# Redesigning a nanobody against a DUF2185 protein

This site set charged and oily chemistry side by side: an acidic loop lay near strands bearing hydrophobic side chains. Carboxylates are costly to strip of water, while nonpolar surfaces favor burial, so a binder had to accommodate both.

The target was a DUF2185 domain-containing protein from Planctomycetota: MPPPETGEDWPFEDPRNVATISLRRIVFSGRPVLYVEHDDEDGTWVMLDDEPMTEKDACVVALEEMVVRDPTLIELADLPCGWEARRDFVGGPWRRAKCAM

The starting binder was a 124-residue nanobody: QVQLQESGGGLVQAGDSLRLSCAASGRTFILRVMGWFRQAPGKEREFVAGIRRRSTSTHYADFVKGRFTISRDNVKNTVYLQMNSLKPEDTAVYYCAARITSSRDWSAESFHYWGQGTQVTVSS

Co-folded model of the target and the binder:
Amino acid sequence: MPPPETGEDWPFEDPRNVATISLRRIVFSGRPVLYVEHDDEDGTWVMLDDEPMTEKDACVVALEEMVVRDPTLIELADLPCGWEARRDFVGGPWRRAKCAM
Amino acid sequence: QVQLQESGGGLVQAGDSLRLSCAASGRTFILRVMGWFRQAPGKEREFVAGIRRRSTSTHYADFVKGRFTISRDNVKNTVYLQMNSLKPEDTAVYYCAARITSSRDWSAESFHYWGQGTQVTVSS
Repeated sequence: MPPPETGEDWPFEDPRNVATISLRRIVFSGRPVLYVEHDDEDGTWVMLDDEPMTEKDACVVALEEMVVRDPTLIELADLPCGWEARRDFVGGPWRRAKCAM
Repeated sequence: QVQLQESGGGLVQAGDSLRLSCAASGRTFILRVMGWFRQAPGKEREFVAGIRRRSTSTHYADFVKGRFTISRDNVKNTVYLQMNSLKPEDTAVYYCAARITSSRDWSAESFHYWGQGTQVTVSS
């Protein structure tokens, strides 16, 4: 396993290994990341597609693992905590909005 | 992977208080929001209250009007609904629900995990 790259190659303020909640079908079966959320309580990332999930779909990976799979995610390195982003397809423009309860 | 179990329902008289509990088990660290919905016979399930993983962020449906309080115990992975000044109109099955997103959508469709429900009946 190669070591994580050093900080100047990593555009996120978060460490490479910060927890990212995603879906098994994204991680293992190639579904696209179309929704991203950067949690304002603990800095966790959530990365989903556009289809409903079942309880078995959720998985946790390092943020770096998602970026390796989809380098376009670096466009969101400056997404503030408490914000979400959506796009219609991989490579398309991100539409950002503030998450609030 | 996540299971939610409600408890604390029952039959009470108008004006009484009741406390509902929802214990979460399994991979609970993925949950961003937990909350309560209710459903009376012949009606659609409606949002009651929600709480983010940290207890300082709560949201309530308008009909609550300060009578209900949502809280949680992070050690026990349990969320509570304290219901005061109960009215017959509060009679319903109360469901605990949880989701992995922090979005502003409080519809039932935005919640990914559900408990089995606990009956609350308020008599005159």

Every structure and outcome here was computed, and none was measured. Numbering runs sequentially along each chain. Each step altered the nanobody and was compared with the working design, the best so far.

## Step 1

Phe29His with Gly50Trp left predicted binding about level, and neither change was kept. In CDR1, Phe29 had rested against target Val60, a contact the more polar histidine did not hold. CDR2 position 50 made no steady contact as either residue. The Val60 contact therefore seemed dispensable.

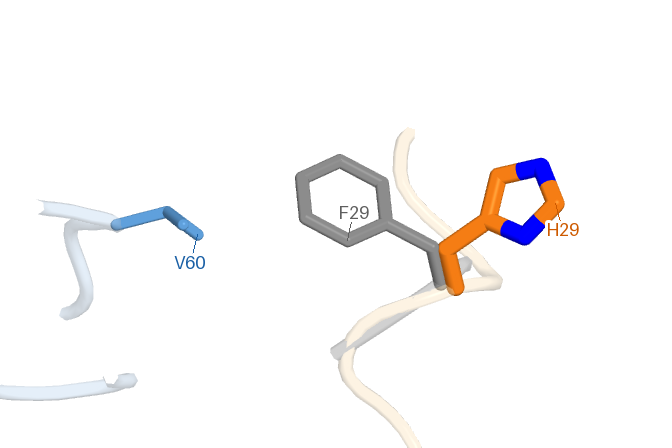
Phe29His near target Val60, with the old side chain gray, the new one orange and target residues blue. Each close-up shows one of several predicted models, with close polar atoms joined by dashes; the description keeps to bonds found in a majority of the models.

## Step 2

Arg52Tyr and Arg53Tyr, both in CDR2, gave a much poorer predicted binder with no reliable placement. Arg52 had formed salt bridges with target Asp39, Asp40 and Glu41, and Arg53 with target Asp42. Neutral tyrosines probably left this acidic loop short of countercharge.

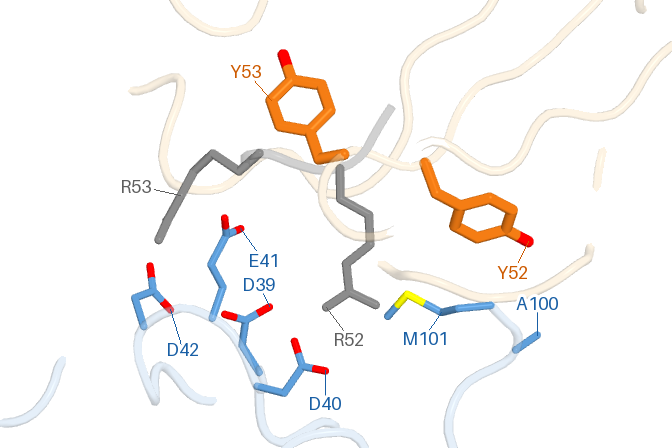
Arg52Tyr and Arg53Tyr beside target Asp39, Asp40, Glu41 and Asp42.

## Step 3

With Arg27His, Arg32Pro and Arg53Gln, the nanobody was a far poorer predicted binder, its position uncertain. In CDR1, Arg27 had hydrogen-bonded to the backbone of target Ala58, while Arg32 had joined Arg53 in pairing with target Asp42. Lost charge could explain this, as could proline distorting the loop.

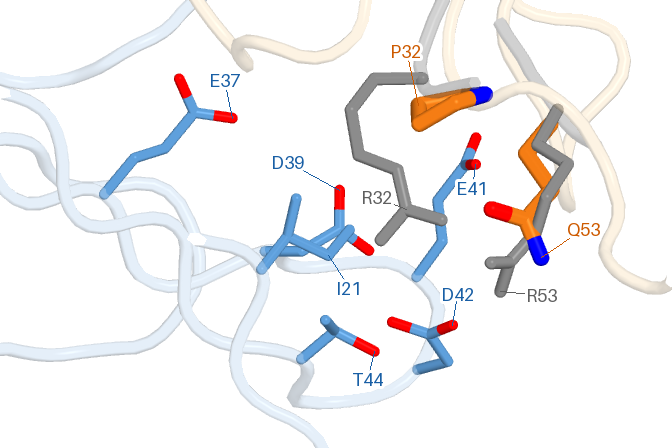
Arg32Pro and Arg53Gln laid onto the earlier pose, near target Asp39 and Asp42.

## Step 4

Ile51Leu plus Ile100Leu produced a poorer predicted binder. CDR2 position 51 made no steady contact either way. In CDR3, Ile100 had nestled against target Val46, Leu48 and Met53; the differently branched leucine met Ile21 and Met53 instead. Binder Ser102 also lost its hydrogen bond to target Asp39. Neither change could be blamed individually.

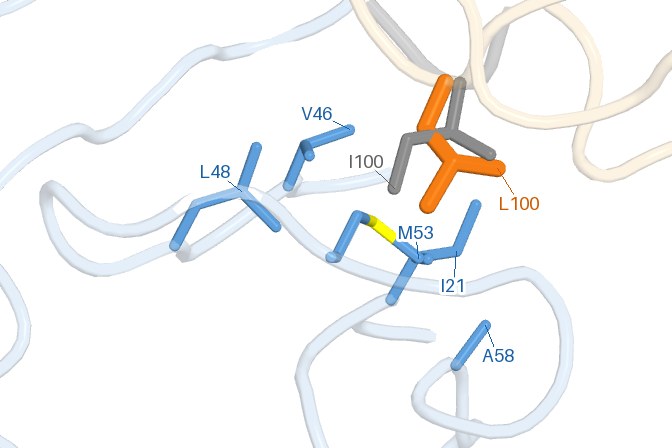
Ile100Leu among target Ile21, Val46, Leu48 and Met53.

## Step 5

A much poorer predicted binder came from Arg32Gly and Arg54Asn, with no dependable arrangement of the complex. Glycine erased the salt bridge to target Asp42. In CDR2, Arg54 had lain along target Glu41 and hydrogen-bonded to it through its own backbone. Again, positive charge had been withdrawn near the acidic loop.

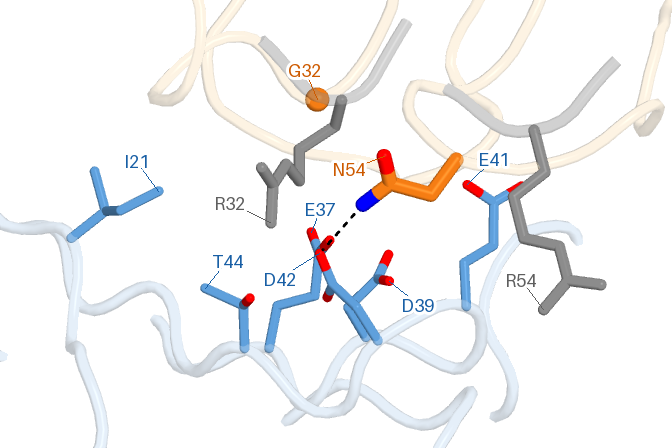
Arg32Gly and Arg54Asn near target Glu41 and Asp42.

## Step 6

Arg32Glu with Trp106Phe also made a far poorer predicted binder, which could not be placed with confidence. Glutamate presumably repelled target Asp42, the arginine's former partner. In CDR3, phenylalanine offered less surface than the tryptophan that had covered target Met101.

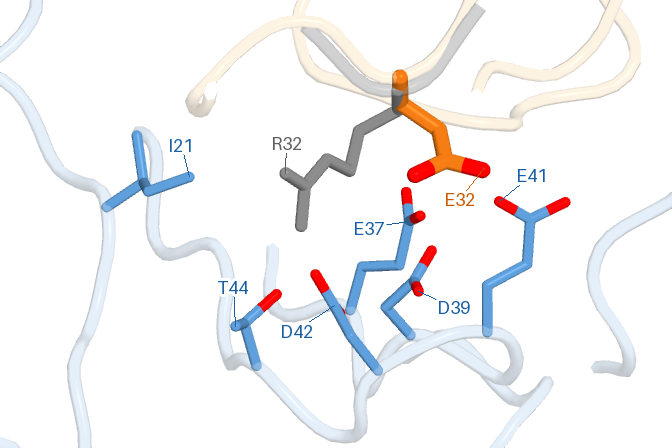
Arg32Glu near target Asp39, Glu41 and Asp42.

## Step 7

Arg52Lys and Ser57Arg yielded a better predicted binder, which became the working design. Lys52 kept the salt bridges to target Asp39 and Asp40 but gave up Glu41. Also in CDR2, Ser57 had only grazed target Met101, whereas Arg57 lay against it and paired with target Asp40 and Glu41.

Both new side chains hydrogen-bonded to the Met101 backbone, as did the backbone of binder Ser102. The added charge and firmer hold on Met101 probably contributed together.

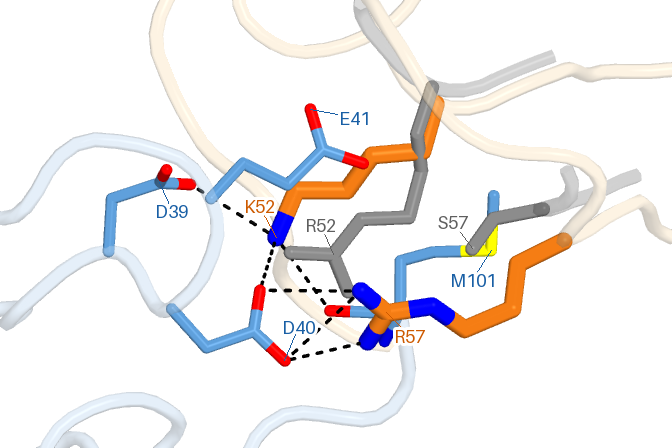
Arg52Lys and Ser57Arg with target Asp39, Asp40, Glu41 and Met101.

## Step 8

The combination of Arg57Thr, His59Trp and Ser102Arg was a much poorer predicted binder. Thr57 lost the arginine's contacts, although nearby Trp59 settled against target Met101. In CDR3, Ser102 had hydrogen-bonded to target Glu37 and Met101. Arg102 abandoned those bonds and paired with target Asp39 and Asp40, which binder Lys52 released. The new arginine apparently displaced an existing partner.

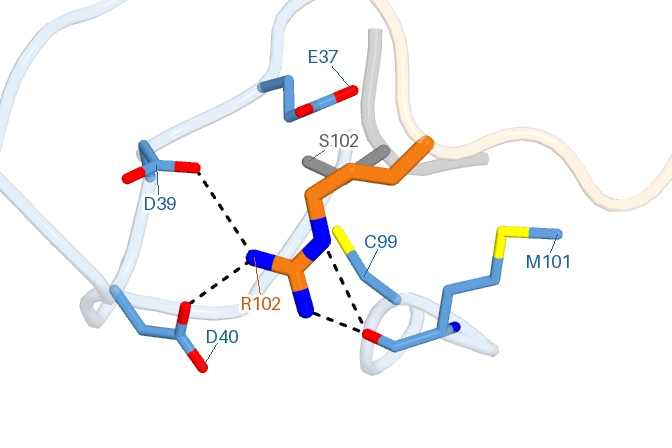
Ser102Arg among target Glu37, Asp39, Asp40 and Met101.

## Step 9

Ile30Leu, Arg53Asn and Ser102Gly resulted in a poorer predicted binder. Leucine preserved the CDR1 contact with target Ile21, but Asn53 lost the salt bridge to target Asp42. Lacking a hydroxyl, Gly102 retained only its backbone bond to target Glu37. These polar losses seemed the likelier cause.

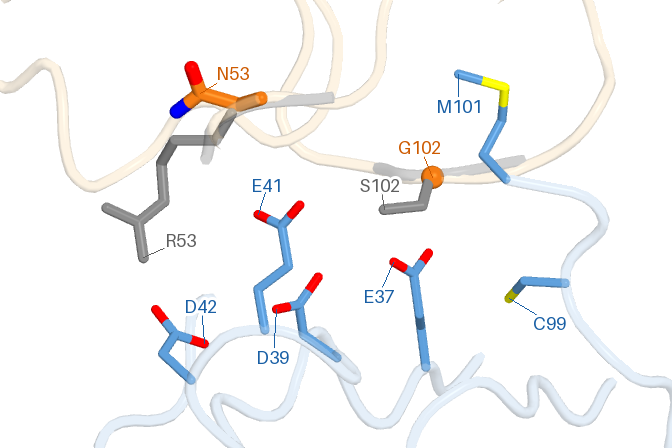
Ser102Gly and Arg53Asn near target Glu37, Asp42 and Met101.

## Step 10

Together, Lys52Arg, Arg54Leu and Ser103Pro made a poorer predicted binder. Arg52 regained target Glu41 but lost the bond to the Met101 backbone. Leu54 kept its backbone bond to Glu41, though without a charge. In CDR3, Pro103 pressed against target Met101, while binder Ser102 lost its backbone bond there and Arg104 approached the like-charged target Arg86. Proline may have reshaped the loop.

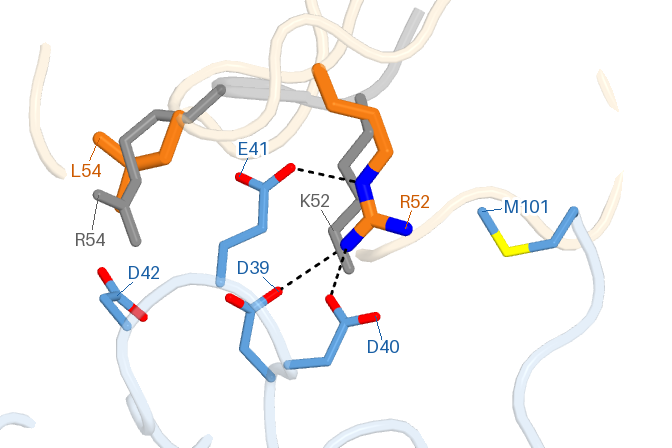
Lys52Arg and Arg54Leu beside target Asp39, Asp40, Glu41 and Met101.

## Step 11

The variant carrying Arg27His, Ile51Tyr and Arg53Lys was a poorer predicted binder. His27 dropped the bond to target Ala58, and position 51 remained peripheral. Lys53, although positive, did not hold target Asp42, perhaps lacking arginine's reach and forked tip. Binder Arg32 also lost a salt bridge to target Asp39, and Lys52 and Ser102 lost their bonds to target Met101.

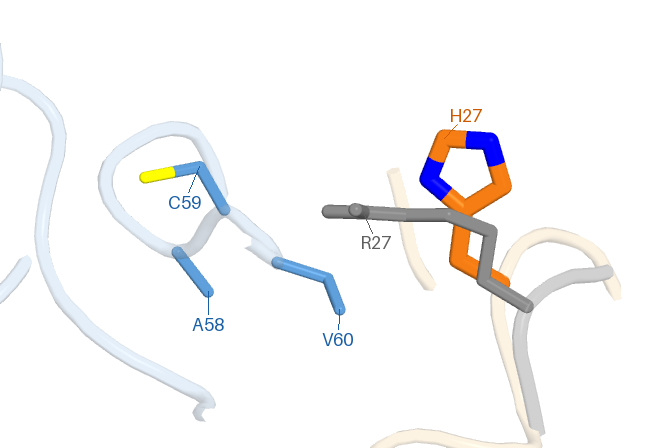
Arg27His near target Ala58, Cys59 and Val60.

## Step 12

Ile100Leu, Thr101Ser and His112Ala, all in CDR3, gave a better predicted binder and were carried forward. Leu100 kept target Ile21 and Met53, exchanging Val46 for Ala58, while binder Arg32 took up Val46. Thr101 had only brushed target Tyr35; Ser101 and Ser103 now sat against it. Ala112 still touched target Met53.

Smaller side chains may have let the loop seat more closely. Since Ile100Leu also appeared in step 4, its value possibly depended on the accompanying changes.

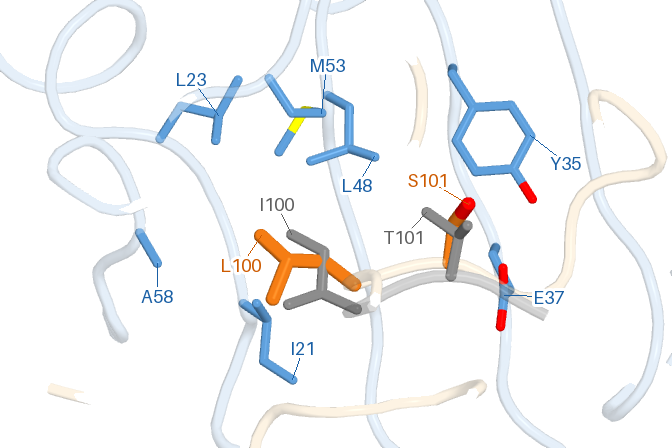
Ile100Leu and Thr101Ser near target Ile21, Tyr35, Met53 and Ala58.

## Step 13

Arg27Ile, Ser101Met and Ser103Tyr led to a far poorer predicted binder without a trustworthy placement. Isoleucine could not supply the side-chain bond to target Ala58. Both serines had fitted against target Tyr35, where their bulky replacements probably lacked room.

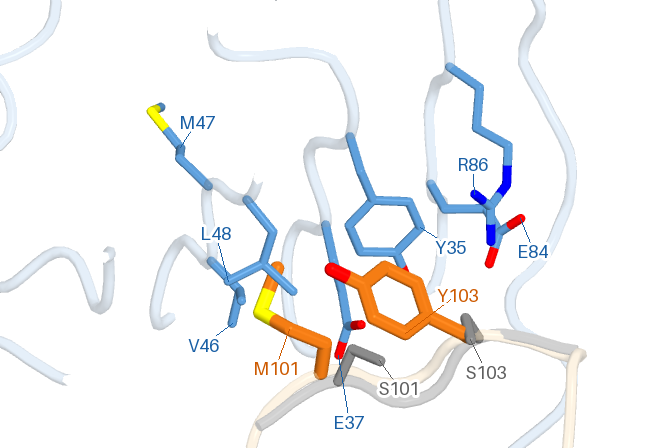
Ser101Met and Ser103Tyr laid onto the earlier pose, near target Tyr35, Glu37 and Arg86.

## Step 14

After Arg53Asp, Leu100His and Arg104Lys, the nanobody was a much poorer predicted binder, with its orientation unresolved. Aspartate replaced a partner of target Asp42 with a like charge, and histidine brought polarity to the patch around target Ile21 and Met53. Either could have been costly. Lysine may also have disturbed Arg104's bond to the backbone of target Lys98.

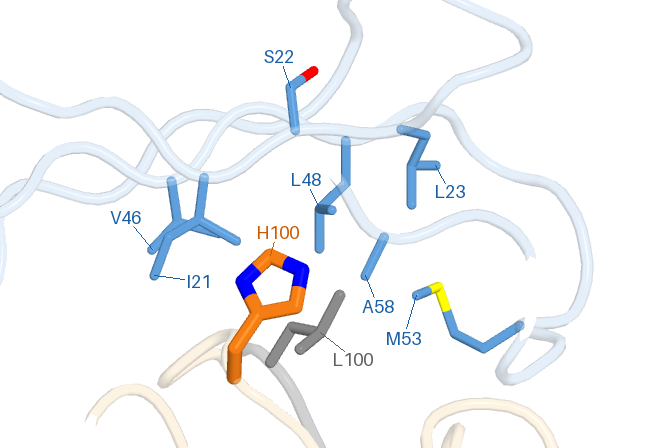
Leu100His laid onto the earlier pose, among target Ile21, Met53 and Ala58.

## Step 15

Met34Ile with Glu109Gly produced a better predicted binder, the new working design. CDR1 position 34 had no steady target contact before or after. In CDR3, Gly109 lost glutamate's contact with target Pro52 but kept the backbone bond to target Met53. The contacts did not explain the gain, though shedding negative charge near an acidic target may have helped.

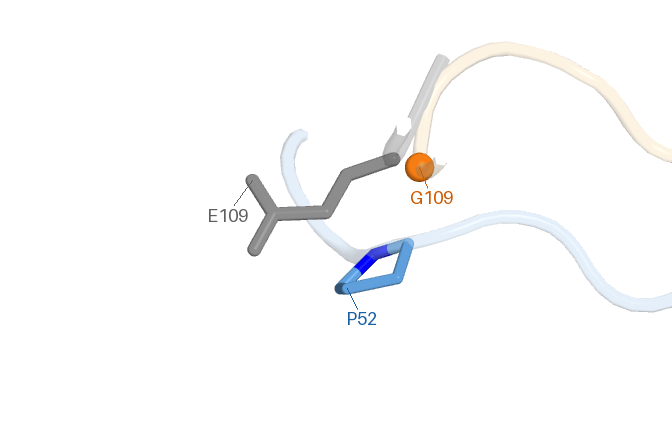
Glu109Gly beside target Pro52.

## Step 16

Val33Leu and Tyr113Phe made a poorer predicted binder. Leu33 in CDR1 still touched target Met101, and Phe113 in CDR3 still met target Glu55. However, binder Ser102 lost its hold on Met101, and Arg104 its bond to target Lys98. The larger leucine may have nudged that target segment away.

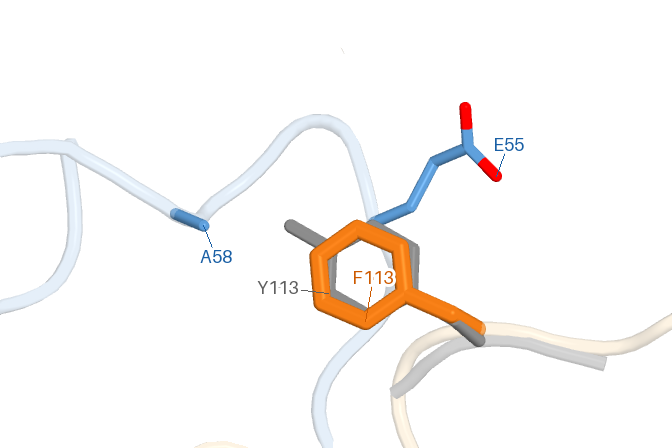
Tyr113Phe near target Glu55 and Ala58.

## The resulting design

The best design came from step 15 and carried Met34Ile, Arg52Lys, Ser57Arg, Ile100Leu, Thr101Ser, Glu109Gly and His112Ala. It was a far better predicted binder than the start, with a confidently modelled interface.

Its sequence was: QVQLQESGGGLVQAGDSLRLSCAASGRTFILRVIGWFRQAPGKEREFVAGIKRRSTRTHYADFVKGRFTISRDNVKNTVYLQMNSLKPEDTAVYYCAARLSSSRDWSAGSFAYWGQGTQVTVSS

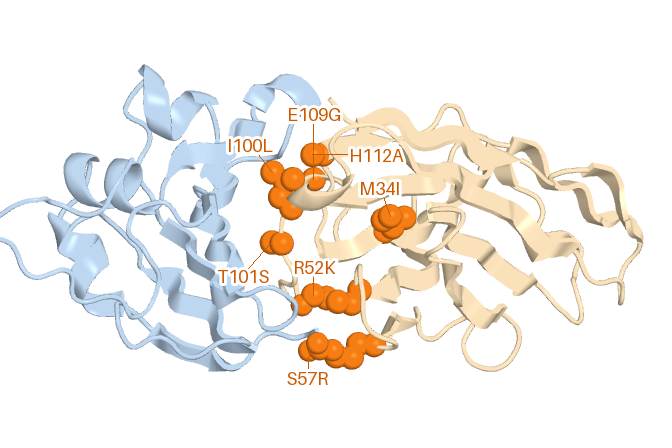
The whole final complex, with the target pale blue, the binder pale orange and changed side chains as orange spheres.

## What this target wants from a binder

The predictions favored positive side chains around the target's Asp39–Asp42 loop: binder Arg32, Lys52, Arg53, Arg54 and Arg57. They also favored aliphatic residues at binder positions 30 and 100, against target Ile21 and, for Leu100, Met53. Small serines at 101 and 103 suited target Tyr35, while Ser102 bonded to target Glu37 and Met101, with Val33 and Trp106 covering the latter.

They disfavored neutral or acidic replacements for those positive residues, bulk at binder positions 101 to 103 and polarity at 100. Even lysine at 53 lost the salt bridge. Because changes always came in groups, these preferences remained inferences about individual positions.